# Editing a minibinder against HupF

The target was the hydrogenase assembly protein HupF from Cyanophyceae.

Target sequence: MCLAVPGQVVAIVSGDQQLATVDLSGVRRSVSLACLVTPDRPIEQWVGRWVVVHAGFALEELDVAAATETLTWIDRLITPA

Starting binder sequence: SNMSPEQIREEMREIGRLFLDILLEAESEGEVEYYKRLFRKVVERRRDNARVLKREVASIAEEESEEGKEIARILIRIIEEVLND

In silico complex, binder last:
């Protein structure tokens, strides 16, 4: 099982290809939003949103509280006491 | 969106391959159930393309191991349930 990393959508790469730039703990990657975009929520509305990324796809949306908590736990795991 | 039919087919194939690989790699029953629920949500969001997705998953299955074929059947069942909903 791969650790799922939360990321924030920071820009749209291609609306036609459902691609966005996602900031994954300081590393920016092109990520497909094909699993999340709907007619009611087109790709433009995803800028600023938090998502869980696996294998180059955003699979779920995270609310701000869940994203913040996840990042806090990751930091505590890698930061010595 | 201005995706051509071929672009839609390719996108659906990528989604099908993604979830087949995820389920092949799953290490627990909990992970399997979680990703099956997530796949259903994806199919629901992309309902207009669900028939294309079904065809692409079936096509992927033709070249898979026996385990991969079983997973493809699971994915197809989920797609069919959404289409019949």
């Amino acid at each position: 099982m791969c650790l799922a990393v939360p990321g924030q959508v920071v820009a749209i790469v291609s609306g036609d290809q459902q691609l966005a730039t996602v900031d994954l703990s300081g590393v920016r990657r092109s990520v497909s939003l094909a699993c999340l975009v709907t007619p009611d929520r087109p790709i433009e509305q995803w800028v600023g949103r938090w998502v869980v990324v696996h294998a180059g796809f955003a699979l779920e949306e995270l609310d701000v509280a869940a994203a913040t908590e996840t990042l806090t736990w990751i930091d505590r795991l890698i930061t010595p006491a | 969106s201005n995706m051509s039919p071929e672009q839609i087919r390719e996108e659906m194939r990528e989604i099908g391959r993604l979830f087949l690989d995820i389920l092949l790699e799953a290490e627990s029953e909990g992970e399997v159930e979680y990703y099956k629920r997530l796949f259903r949500k994806v199919v629901e969001r992309r309902r207009d393309n669900a028939r294309v997705l079904k065809r692409e998953v079936a096509s992927i299955a033709e070249e898979e191991s026996e385990e991969g074929k079983e997973i493809a059947r699971i994915l197809i069942r989920i797609i069919e349930e959404v289409l019949n909903d």

All structures and changes in binding were computed, and none has been tested by experiment.

## Step 1: N2M, L18I and E31D

With N2M, L18I and E31D in the starting binder, computed binding went down sharply. Binder L18, in the first helix, had rested against target F57, and binder E31, in the second, against target M1. Binder N2 had no stable partner. The variant could not be placed reliably on HupF, leaving the cause unresolved, and the starting design remained the parent sequence.

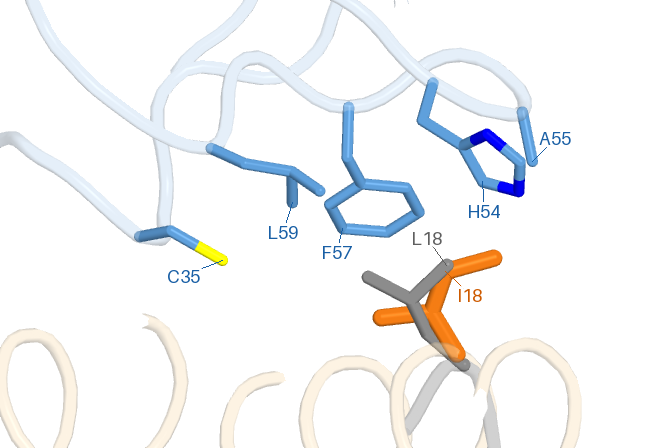
L18I near target C35, H54, A55, F57 and L59, with the old side chain in gray, the new one in orange and target residues in blue. Only one of the repeated predictions is pictured each time, with dashes for its possible hydrogen bonds; the discussion ignores those that don't recur across predictions.

## Step 2: Y34K, V42T and E62R

Computed binding went up with Y34K, V42T and E62R, and all three entered the parent sequence. In the binder's second helix, K34 formed a salt bridge with target E60 where Y34 had made a hydrogen bond. Binder T42, similar in shape to valine, kept the contact with target C35. Binder position 62, in the third helix, had no lasting contact before or after, while binder L38 lost touch with target L59. The new charge pair may have helped, but no edit was tested separately.

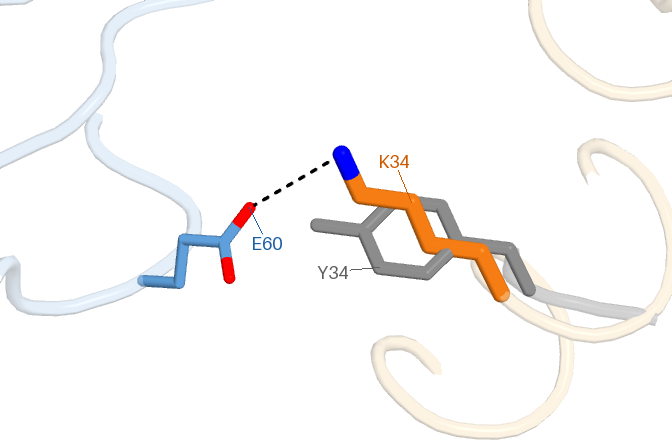
Y34K beside target E60.

## Step 3: E11K, E14D and I15E

The first-helix edits E11K, E14D and I15E sent computed binding far down and were discarded. Binder E11 had lain against target A34 and binder I15 against target C35, while binder E14 only grazed target F57. No dependable complex emerged. Putting a carboxylate in place of a nonpolar contact could have been costly, as could the charge reversal at binder position 11.

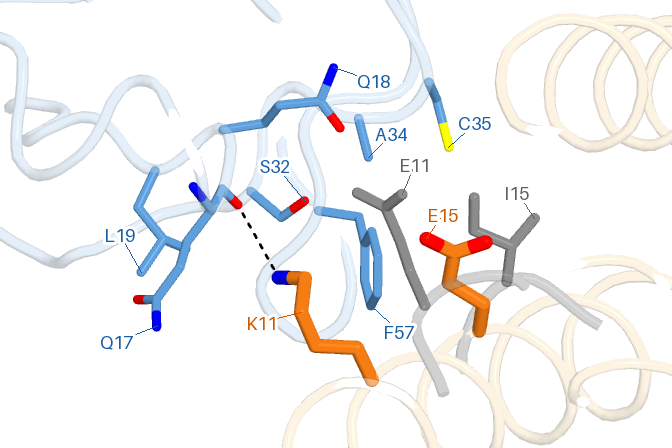
E11K and I15E with target Q17, Q18, A34, C35 and F57.

## Step 4: S1T and L18F

After S1T and L18F, computed binding fell well below that of the parent sequence. Binder S1 had merely brushed target D16, whereas binder L18 met the ring of target F57. Phenylalanine may have been too bulky there, although the variant's uncertain placement and the accompanying edit left this unconfirmed.

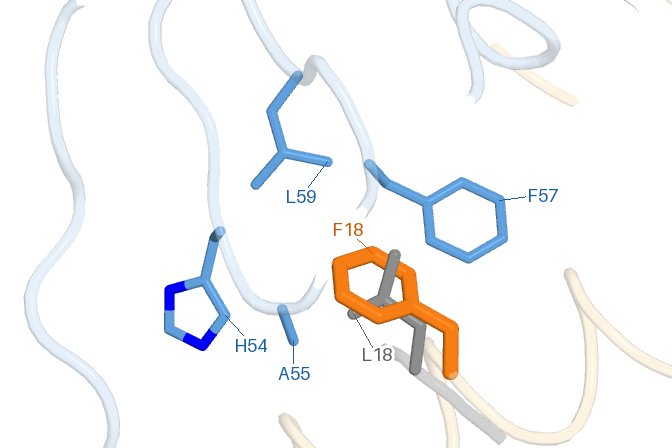
L18F near target H54, A55, F57 and L59.

## Step 5: E25W, L38H and R45T

Combining E25W, L38H and R45T brought computed binding down steeply, so the parent sequence stood. Binder R45, in the second helix, had hydrogen-bonded to the backbone of target C35 and lain along target L36 and T38. Binder L38 had contacted target E60, and binder E25 had just reached target C2. Threonine is probably too short to replace the arginine's interactions, but there was no reliable bound structure to distinguish the three edits.

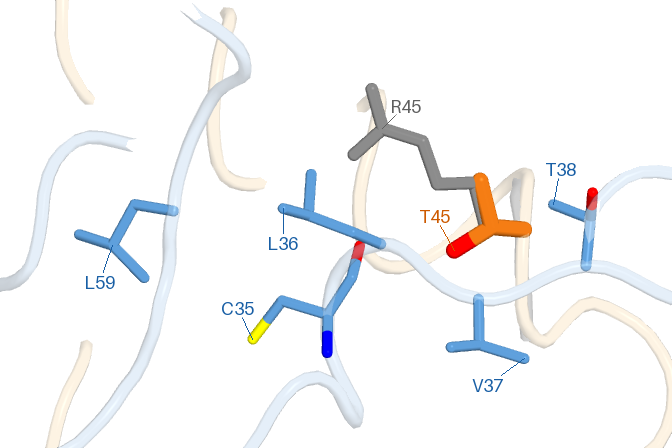
R45T, overlaid on the parent's pose, with target C35, L36, V37, T38 and L59.

## Step 6: R46F

R46F alone drove computed binding far down and was not retained. Binder R46, in the second helix, had donated a hydrogen bond to the backbone of target A34, in a loop. The variant had no well-defined position on the target. A phenyl ring cannot donate such a bond, which suggested that this site favored a polar, flexible side chain.

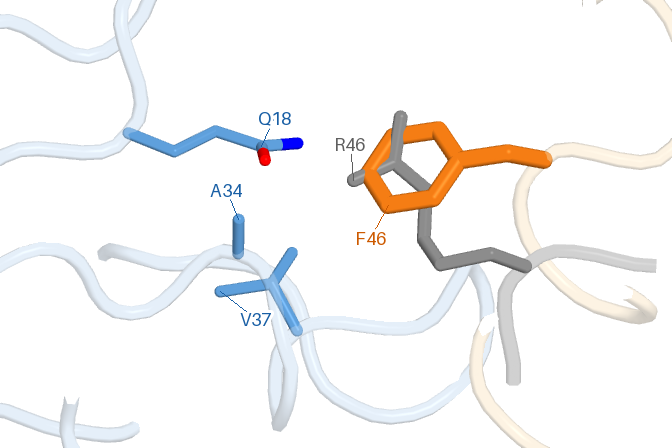
R46F near target Q18, A34 and V37.

## Step 7: R46K

With R46K, computed binding went up, and the edit joined the parent sequence. The lysine kept the hydrogen bond to the backbone of target A34, added one to the backbone of target V37 and settled against target C35. Its compact ammonium group may fit among the loop's carbonyls better than arginine's broad guanidinium. The gain came despite the loss of the salt bridge between binder K34 and target E60.

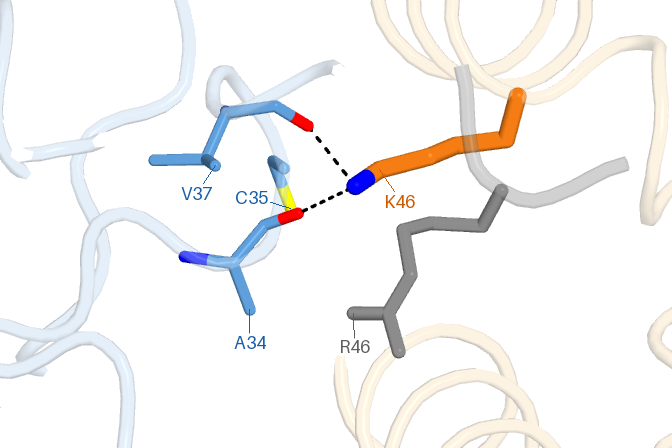
R46K with target A34, C35 and V37.

## Step 8: I15M

Computed binding dropped markedly with I15M, and isoleucine was kept. Binder I15 had touched target C35, and methionine reached both A34 and C35. Elsewhere, however, binder Y35 lost its contact with target L59. The longer side chain may have shifted how the helices sat on the target, gaining a local contact at the expense of the wider fit.

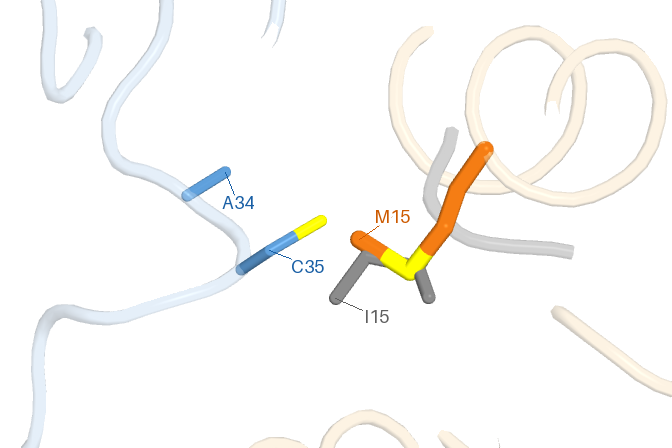
I15M beside target A34 and C35.

## Step 9: E11R and K46I

E11R and K46I together took computed binding down by a wide margin, and neither was carried forward. Binder E11 had leaned on target A34, while binder K46 bonded to the backbone of target A34 and V37. The new contacts could not be assigned with confidence. Isoleucine lacks a side-chain hydrogen-bond donor, a plausible cause, though E11R may also have contributed.

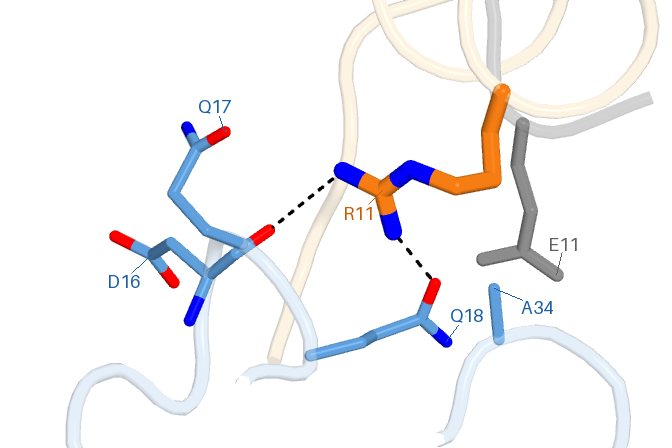
E11R near target D16, Q17, Q18 and A34.

## Step 10: L18M and K46Y

For L18M with K46Y, computed binding was far down on the parent sequence. The edits replaced the leucine next to target F57 and the lysine that engaged the target's A34–V37 loop, and no trustworthy arrangement was found. Tyrosine can donate a hydrogen bond, but its rigid ring may not deliver the donor where lysine did. The effect of the methionine could not be separated.

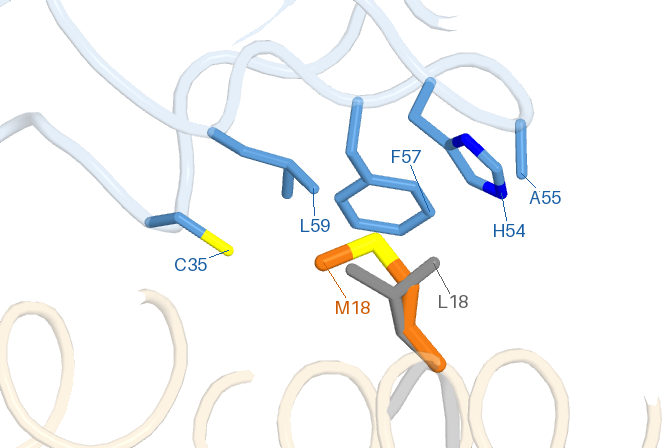
L18M, superimposed on the parent's pose, with target C35, H54, A55, F57 and L59.

## Step 11: L18I and R45F

A large fall in computed binding followed L18I and R45F, leaving the parent sequence unchanged. In that parent, binder R45 hydrogen-bonded to the backbone of both target C35 and L59 and ran alongside target L36 and T38. Phenylalanine could supply bulk but not those bonds, and isoleucine's branching may have altered the fit of binder position 18 against target F57. The modeled complex was too uncertain to support either explanation over the other.

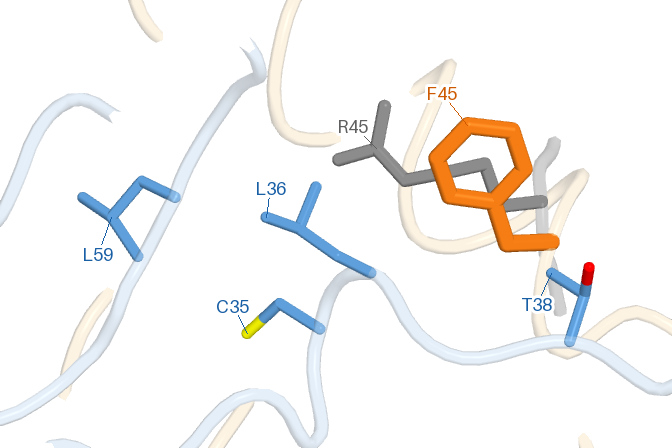
R45F among target C35, L36, T38 and L59.

## Step 12: F19M

The single edit F19M pushed computed binding down substantially and was set aside. Binder F19, in the first helix, had made a hydrophobic contact with target L59, whereas methionine held no consistent target contact. The aromatic ring may have offered a firmer surface or helped support the binder's own helices.

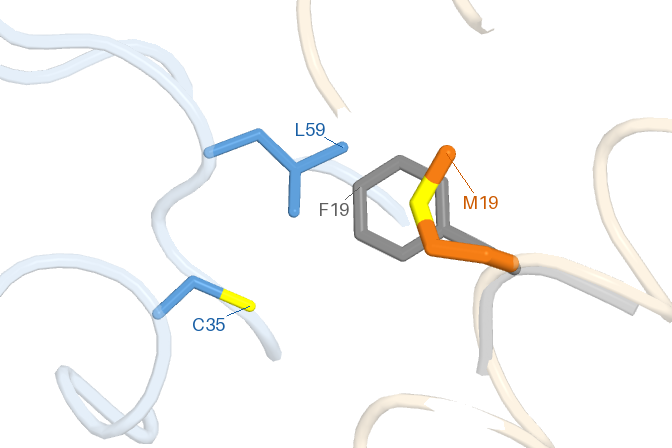
F19M near target C35 and L59.

## Step 13: D21N and L38I

D21N and L38I moved computed binding up, giving a new parent sequence. Binder position 21 had no persistent target partner as either residue. Binder I38 stayed against target E60 but lacked the contact with target L59 that L38 had by then regained. Binder F19 also parted from target L59, so that contact alone probably did not account for step 12. The contacts did not explain the improvement.

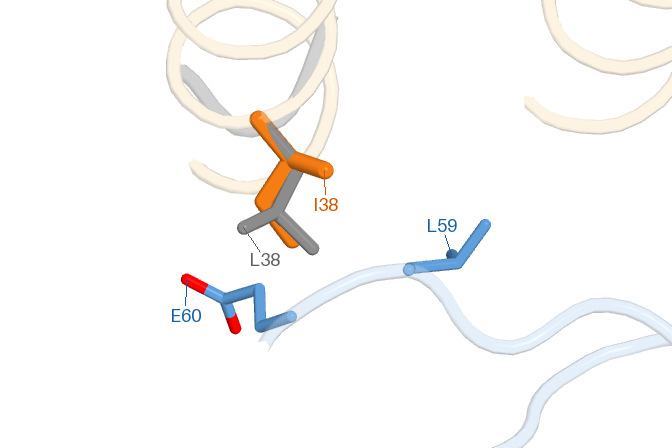
L38I beside target L59 and E60.

## Step 14: E11Y, K34F and I38S

When E11Y, K34F and I38S were introduced, computed binding went down heavily, and they were dropped. Binder Y11 exchanged the contact with target A34 for a hydrogen bond to the backbone of target D16 and a contact with target Q17. Binder S38 only skimmed target L59 and E60, and binder position 34 remained without a regular partner. A new salt bridge joined binder K41 to target E60. The added polar contacts may have been outweighed by poorer packing at binder positions 11 and 38.

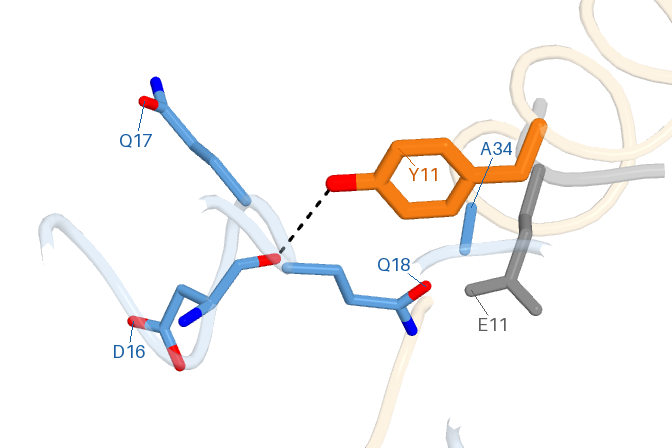
E11Y with target D16, Q17, Q18 and A34.

## Step 15: L18K and K46H

Computed binding went far down with L18K and K46H, and the parent sequence was retained. One edit put a charge where leucine had met target F57, and the other shortened the side chain that reached the backbone of target A34 and V37. Either could have disrupted the interface, but the variant's bound position was unresolved.

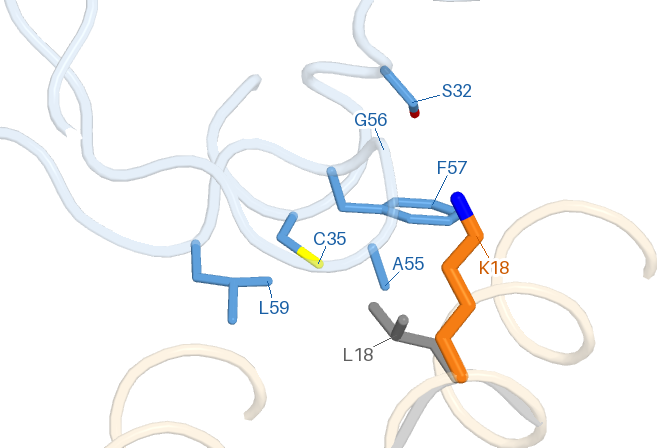
L18K, overlaid on the parent's pose, with target S32, C35, A55, G56, F57 and L59.

## Step 16: E14D and E63G

E14D and E63G left computed binding essentially level and were not adopted. Binder position 14 made only glancing contact with target F57 as either acid, and binder position 63, in the third helix, had no stable contact in either form. Their marginal roles at the interface probably explained the tolerance.

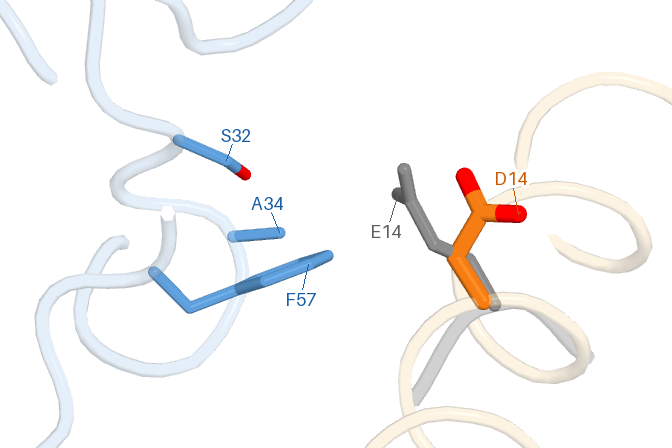
E14D near target S32, A34 and F57.

## Final design and predicted preferences

The best design came from step 13 and carried D21N, Y34K, L38I, V42T, R46K and E62R. Its computed binding was far above that of the start, and its interface was predicted with confidence.

Final binder sequence: SNMSPEQIREEMREIGRLFLNILLEAESEGEVEKYKRIFRKTVERKRDNARVLKREVASIAREESEEGKEIARILIRIIEEVLND

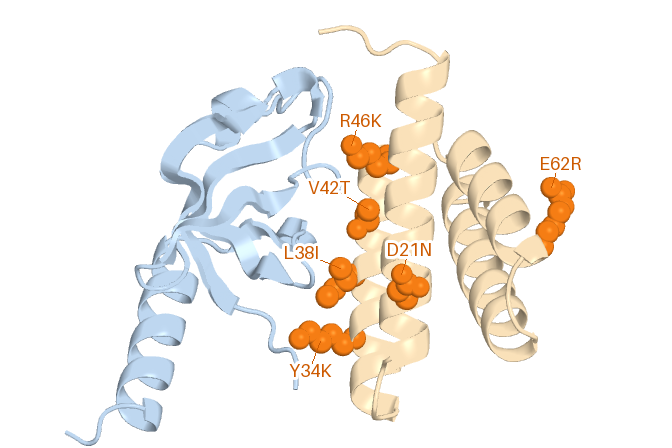
The final complex, with the target in pale blue, the binder in pale orange and side chains that differ from the start as orange spheres.

The predictions favored long, positively charged hydrogen-bond donors facing the target's A34–T38 loop. Binder R45 engaged the backbone of target C35 and L59, and binder K46 that of target A34 and V37. Single edits gave the clearest evidence at position 46, where lysine outperformed arginine and phenylalanine did much worse.

Beside these, they favored a mostly nonpolar surface. The binder's I15 and T42 met target C35, and its L18, I22, Y35 and I38 met target F57, H54, L59 and E60, respectively. Binder E11 rested on target A34, and phenylalanine was preferred to methionine at binder position 19, although it ended without a steady target contact.

The predictions argued against methionine at binder positions 15 and 19 and phenylalanine at 46. Every variant replacing binder E11, L18 or R45 also fared poorly, as did those with histidine or serine at 38, though always alongside other edits. Extra contacts did not ensure a predicted gain, and the favored designs preserved both the hydrogen bonds to the target backbone and the close aliphatic fit beside them.